Design review: a minibinder for a PadR family transcriptional regulator

The starting design is a helical minibinder of 92 residues, modelled against a PadR family transcriptional regulator from unclassified Candidatus Gracilibacteria.

Target sequence: MESKIQSQMRKGILDFLVLGILKKSDTYGAEIIEILKNSDLIVVEGTVYPLLTRLKNDALISYYWVESESGHPRKYFQLTKSGKEAYELMSMSWLEIKNTVEKILNA

Starting binder sequence: SLLRRVRRFQRRLLRRFRRGASRESLRRFIRRFMRRFRRRYGGSPDMEKAAKALGDERAARAADTIENVLELVESGELDGARQLLESARAAQ

The binder's fourth helix runs across the site, with Glu67 against target Trp65 and Lys75, and Glu71 hydrogen-bonded to target Tyr49 and the backbone of Gly29 and Ala30. Binder Asn68, Leu72 and Leu84 also rest on Tyr49. A binder loop carrying Pro45 and Asp46 meets target Tyr63, Trp65 and Pro73, while the second helix lies against target His72.

All structures, and every gain, loss or tie described here, are computed rather than measured. Each design is made from, and compared with, the best so far, called the template.

1. With p.Arg31Tyr, p.Glu74Ala and p.Gly80Lys, predicted affinity decreases sharply. Binder Arg31 had hydrogen-bonded to the backbone of target Ser70 and lain against His72, while the other two positions only grazed the target. Losing arginine's reach may matter, but no reliable pose emerges to show it.

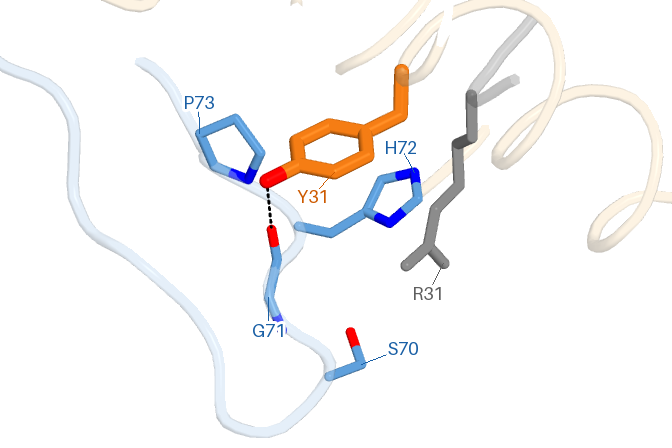
The p.Arg31Tyr site near target Ser70, Gly71, His72 and Pro73, with the old side chain gray, the new one orange and target residues blue. Dashes in these pictures mark polar contacts in a single prediction; the text follows the consensus of the predictions, so the two can differ.

2. The mutation p.Thr65Val leaves computed binding about level, and the template stays. It swaps a hydroxyl for a methyl in the fourth helix, where neither side chain makes lasting contact with the target.

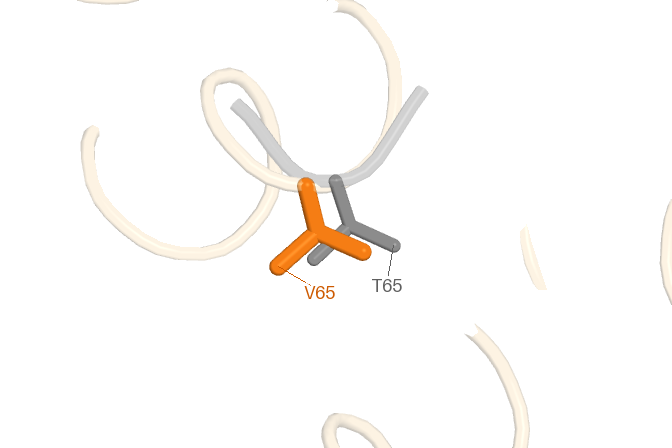
The p.Thr65Val site, with no target residue near enough to draw.

3. Combining p.Arg31Ala, p.Pro45Leu, p.Asp46Gln and p.Glu77Ala is strongly disfavored by the calculation. The set alters the binder's contacts with target His72 and with the Tyr63 and Trp65 patch at once. The binder cannot be placed with confidence, and no single mutation can be blamed.

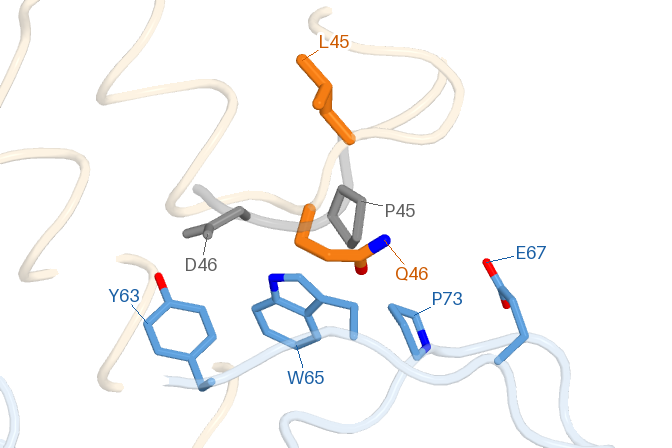
The p.Asp46Gln and p.Pro45Leu sites beside target Tyr63, Trp65 and Pro73.

4. The design with p.Met34Leu, p.Pro45Leu, p.Leu72Pro and p.Leu84His comes out far behind in the prediction. Both replaced leucines had covered target Tyr49, and proline is likely to distort the fourth helix. That is an inference, since the resulting pose is uncertain.

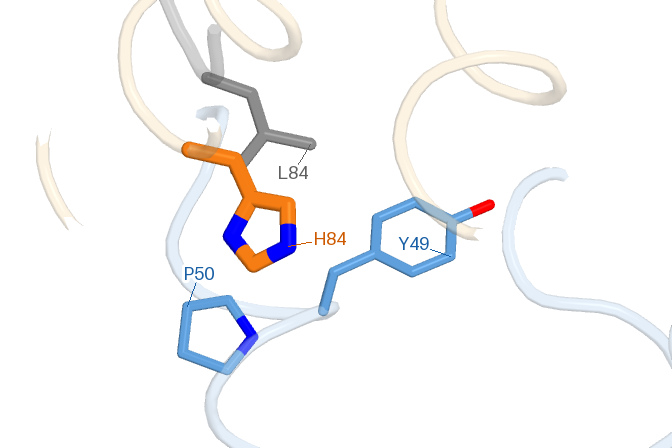
The p.Leu84His site beside target Tyr49 and Pro50.

5. Computed binding goes down steeply with p.Arg31His, p.Asp46Ile, p.Glu67Asp and p.Glu71Val, and no dependable pose remains. Isoleucine and valine cannot reproduce the side-chain hydrogen bonds of binder Asp46 and Glu71, and a shorter acid at 67 may struggle to reach target Lys75.

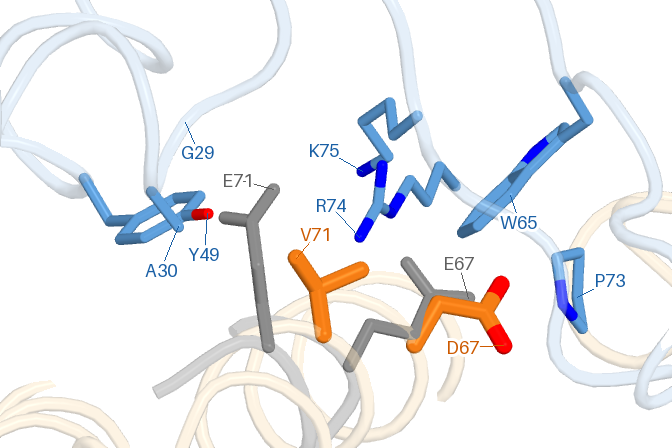
The p.Glu71Val and p.Glu67Asp sites among target Gly29, Ala30, Tyr49, Trp65 and Lys75.

6. Together, p.Glu48Met, p.Leu72Val, p.Gly80Lys and p.Leu84His bring a large decrease in predicted affinity. Methionine cannot keep binder Glu48's salt bridge to target Lys56, and valine and histidine offer less nonpolar cover for target Tyr49. With the placement unresolved, these remain possible causes.

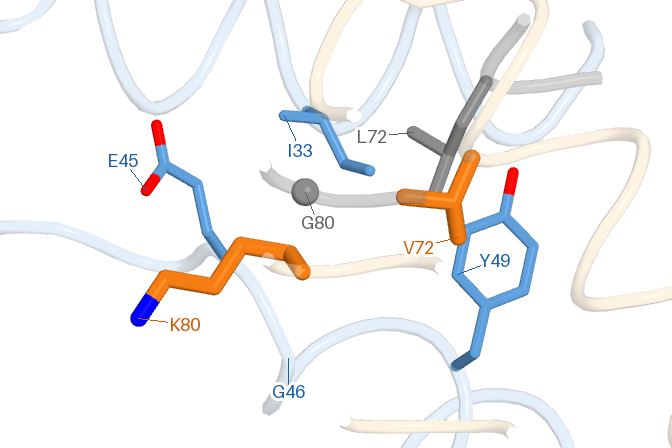
The p.Leu72Val and p.Gly80Lys sites near target Ile33, Glu45, Gly46 and Tyr49.

7. For p.Asn68Gln, the prediction is essentially unchanged. Both amides rest on target Tyr49, so the extra methylene seems to fit without adding anything. The template keeps asparagine.

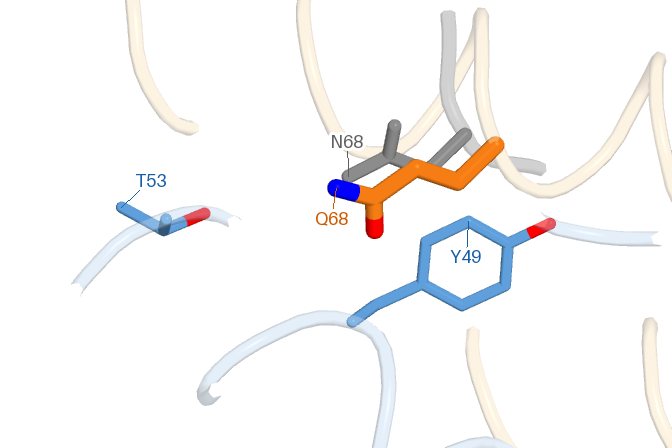
The p.Asn68Gln site beside target Tyr49 and Thr53.

8. The mutation p.Glu71Asp is favored by the calculation and enters the template. Aspartate gives up glutamate's packing on target Tyr28, Gly29 and Ala30, but keeps the hydrogen bonds to Tyr49 and the backbone of Gly29 and Ala30. It adds a salt bridge and a backbone hydrogen bond to target Arg74, which binder Ser75 now bonds to as well. The shorter acid probably lets the helix settle closer.

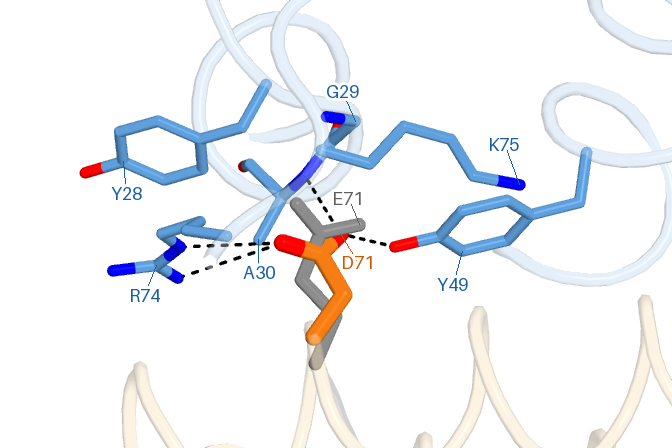
The p.Glu71Asp site among target Gly29, Ala30, Tyr49 and Arg74.

9. With p.Arg31Asn, p.Pro45Ser, p.Asn68Trp and p.Leu72Tyr, computed binding goes down a long way. Two bulky rings replace binder residues already touching target Tyr49 and may crowd it, while the smaller residues at 31 and 45 offer less surface. No trustworthy pose is available to separate these effects.

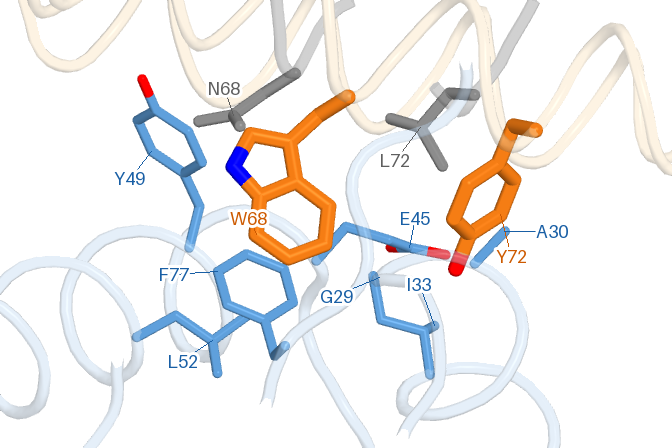
The p.Leu72Tyr and p.Asn68Trp sites near target Ala30, Ile33, Glu45 and Tyr49.

10. On its own, p.Leu84Glu comes out behind in the prediction. Glutamate still lies on target Tyr49, but hydrogen bonds from binder Asp64 to target Thr53 and from binder Asp71 to target Gly29 disappear. A charge probably sits poorly on this aromatic face, especially near target Glu45.

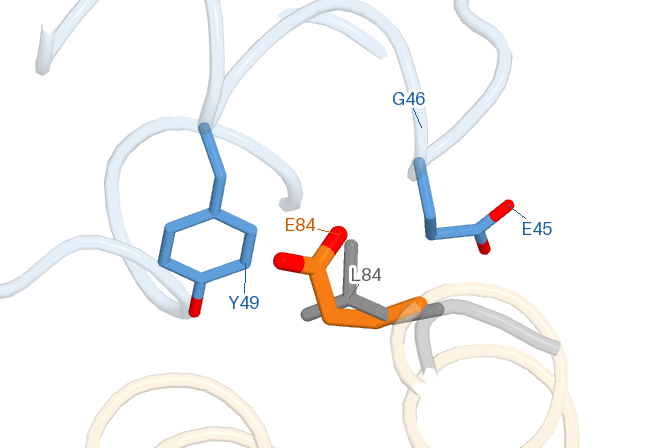
The p.Leu84Glu site beside target Glu45, Gly46 and Tyr49.

11. The set p.Arg31Gln, p.Lys52Tyr and p.Asp71Asn is heavily disfavored by the calculation. Binder Asn71 merely leans on target Tyr49, without aspartate's hydrogen bonds or salt bridge, and binder Ser75 lets go of target Arg74. Binder Gln31 bonds to target His72 and new salt bridges form elsewhere, apparently without compensating. Losing the charge at 71 is the likeliest cause, though it is not isolated.

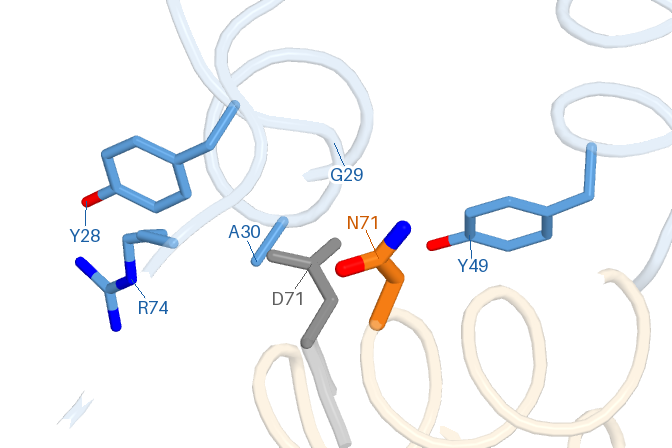
The p.Asp71Asn site among target Gly29, Ala30, Tyr49 and Arg74.

12. Predicted affinity holds about steady with p.Ala50Thr, which is not retained. Neither residue at this position in the third helix consistently touches the target.

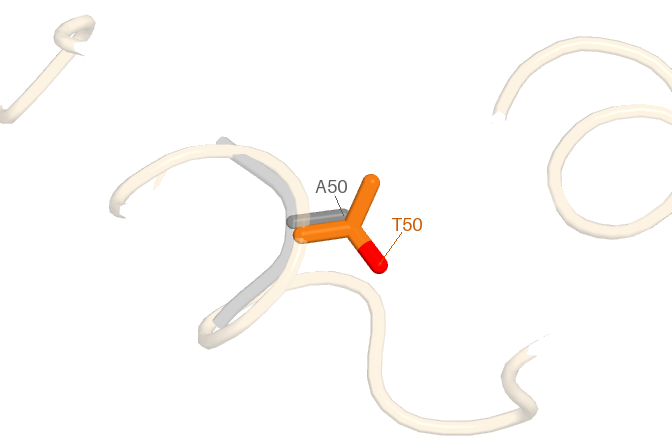
The p.Ala50Thr site, with no target residue close enough to show.

13. With p.Arg23Gln, p.Glu24Arg, p.Pro45Val and p.Glu77Arg, predicted affinity increases, and this design becomes the template. Binder Glu77 had sat near the like charge of target Glu45, whereas arginine pairs with both Glu45 and Glu34, despite approaching Lys37. Binder Val45 preserves the packing on target Trp65 and Pro73, and binder Glu48 gains a salt bridge to target Lys75. Positions 23 and 24 stay off the interface. The charge reversal at 77 may help, but the gain belongs to the set.

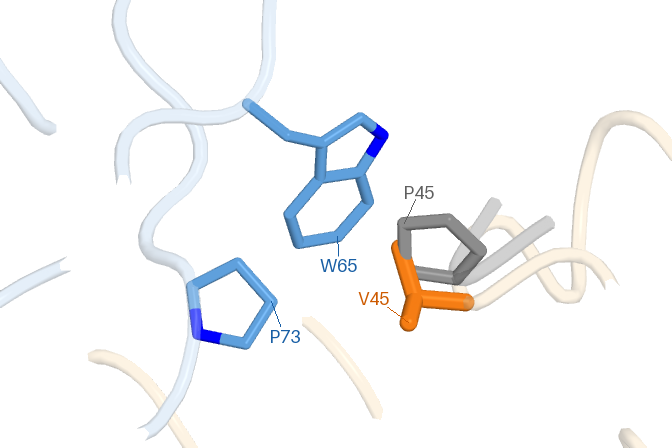
The p.Pro45Val site beside target Trp65 and Pro73.

14. The design carrying p.Glu48Val, p.Glu67Met, p.Asp71Phe and p.Arg77His falls far behind in the prediction and lacks a credible pose. All four original residues formed salt bridges, with target Lys56, Lys75, Arg74, Glu34 or Glu45. Phenylalanine also seems ill suited to the polar niche that binder Asp71 filled.

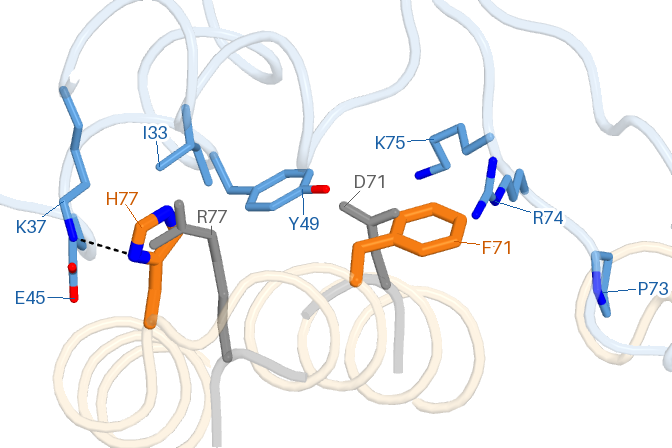
The p.Asp71Phe and p.Arg77His sites near target Lys37, Glu45, Tyr49 and Arg74.

15. Computed binding goes down sharply with p.Asp46Pro alone. Proline still touches target Trp65 but loses the hydrogen bonds to it and to Tyr63. Binder Val45 comes off target Trp65 and Pro73, and binder Arg31 off target His72. Although binder Glu48 picks up a bond to Tyr63, the aspartate seems necessary to seat this loop.

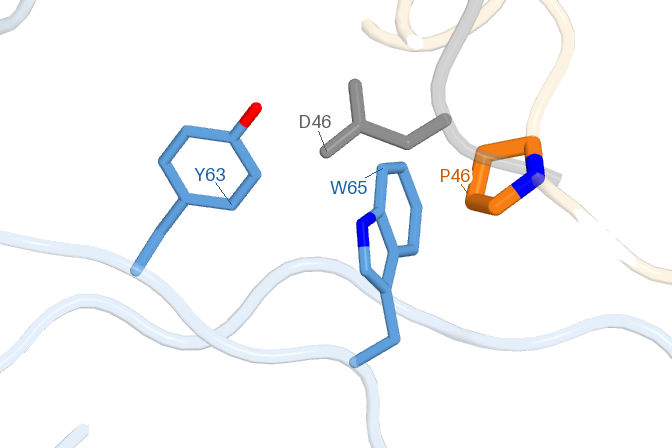
The p.Asp46Pro site beside target Tyr63 and Trp65.

16. The combination p.Ala50Thr, p.Arg58Glu, p.Asp79Glu and p.Arg89Val is strongly disfavored by the calculation, and the binder adopts a different pose. None of these positions holds a stable target contact before or after, so the contacts do not explain the result.

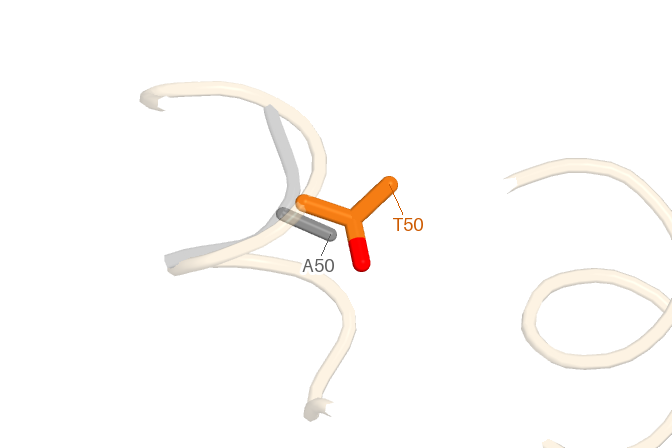
The p.Ala50Thr site, with the old binder laid onto the new pose and no target residue in range.

17. With p.Asp64Asn, p.Thr65Val and p.Asp79Glu, the design comes out ahead in the prediction and takes over as the template. Binder residue 64 trades a hydrogen bond to target Thr53 and a salt bridge to Lys75 for a hydrogen bond to Lys75. Positions 65 and 79 remain out of contact, and binder Lys52 now approaches the like charge of target Lys56. These contacts give no clear reason for the gain.

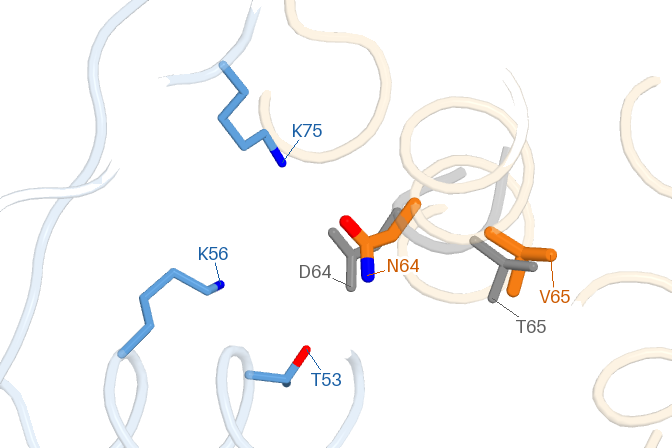
The p.Asp64Asn and p.Thr65Val sites, with target Thr53, Lys56 and Lys75.

18. Predicted affinity decreases greatly with p.Asp46Ile. Isoleucine makes no lasting contact where aspartate had bonded to target Tyr63 and Trp65, and the pose shifts. Binder Arg31 and Val45 leave target His72 and Trp65, and binder Asn68 bonds to target Lys75 as binder Glu48 releases it. As with proline, a nonpolar side chain seems unable to replace a hydrogen-bond acceptor here.

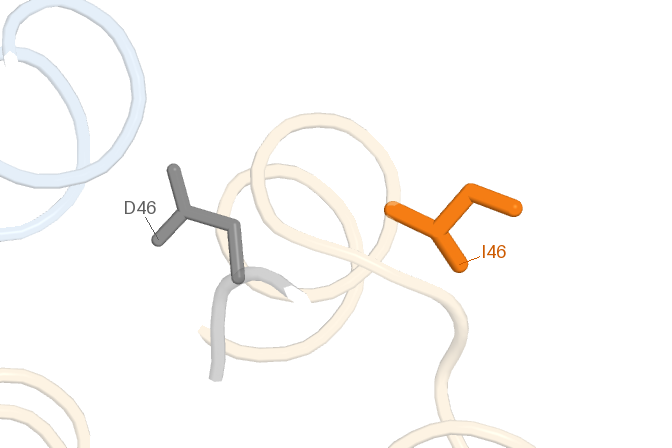
The p.Asp46Ile site, with the old binder laid onto the new pose and no target residue near enough to draw.

19. Computed binding goes up with p.Leu70Ala, p.Glu74Leu, p.Arg77Glu and p.Leu84Phe, and all four are kept. Binder Phe84 extends leucine's contact with target Tyr49 to Glu45 and Gly46. Binder Leu74 lies against target His72 and Arg74, which glutamate only brushed, while binder Ala70 largely withdraws from His72. Binder Arg77, by now merely close to target Lys37, reverts to a glutamate without lasting contact. Broader nonpolar packing plausibly outweighs the lost salt bridges from binder Glu48 to target Lys75 and binder Asp71 to target Arg74.

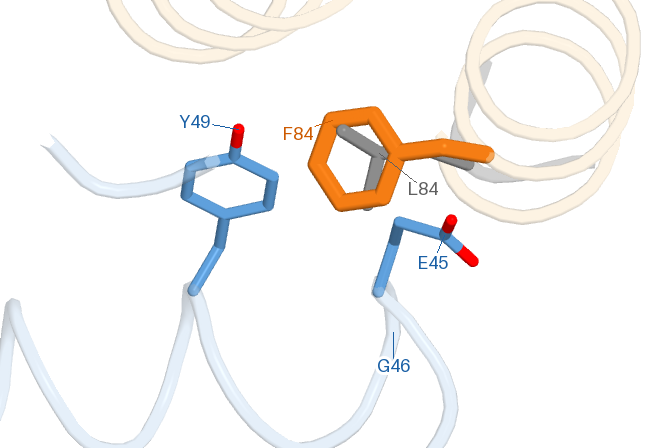
The p.Leu84Phe site beside target Glu45, Gly46 and Tyr49.

Design 19 is the best overall, with a confidently modelled interface and predicted binding far above that of the start. It carries p.Arg23Gln, p.Glu24Arg, p.Pro45Val, p.Asp64Asn, p.Thr65Val, p.Leu70Ala, p.Glu71Asp, p.Glu74Leu, p.Asp79Glu and p.Leu84Phe.

Final binder sequence: SLLRRVRRFQRRLLRRFRRGASQRSLRRFIRRFMRRFRRRYGGSVDMEKAAKALGDERAARAANVIENVADLVLSGELEGARQFLESARAAQ

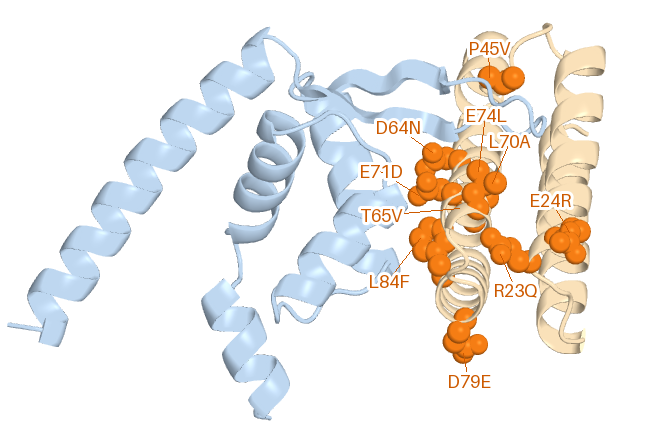
The final complex, with the target pale blue, the binder pale orange and side chains that differ from the start as orange spheres.

The predictions favor two short acidic anchors on the binder, each supported by single mutations. Asp46 accepts hydrogen bonds from target Tyr63 and Trp65. Asp71 bonds to target Tyr49 and the backbone at Ala30, and is preferred to glutamate.

Around these anchors, the predictions favor nonpolar cover: binder Leu72 and Phe84 on target Tyr49, Val45 on target Trp65 and Pro73, and Leu74 on target His72 and Arg74. These choices rest mainly on grouped mutations. So does the case for keeping binder Arg31 against the target's His72 loop and binder Glu67 paired with target Lys75. Binder position 68 accepts either amide.

The calculations argue against proline or isoleucine at binder position 46 and an acid at 84. Less directly, they discourage removing the charge at 71 or placing large rings at both 68 and 72. Even residues away from the target warrant care, since changing several together can alter the modelled pose.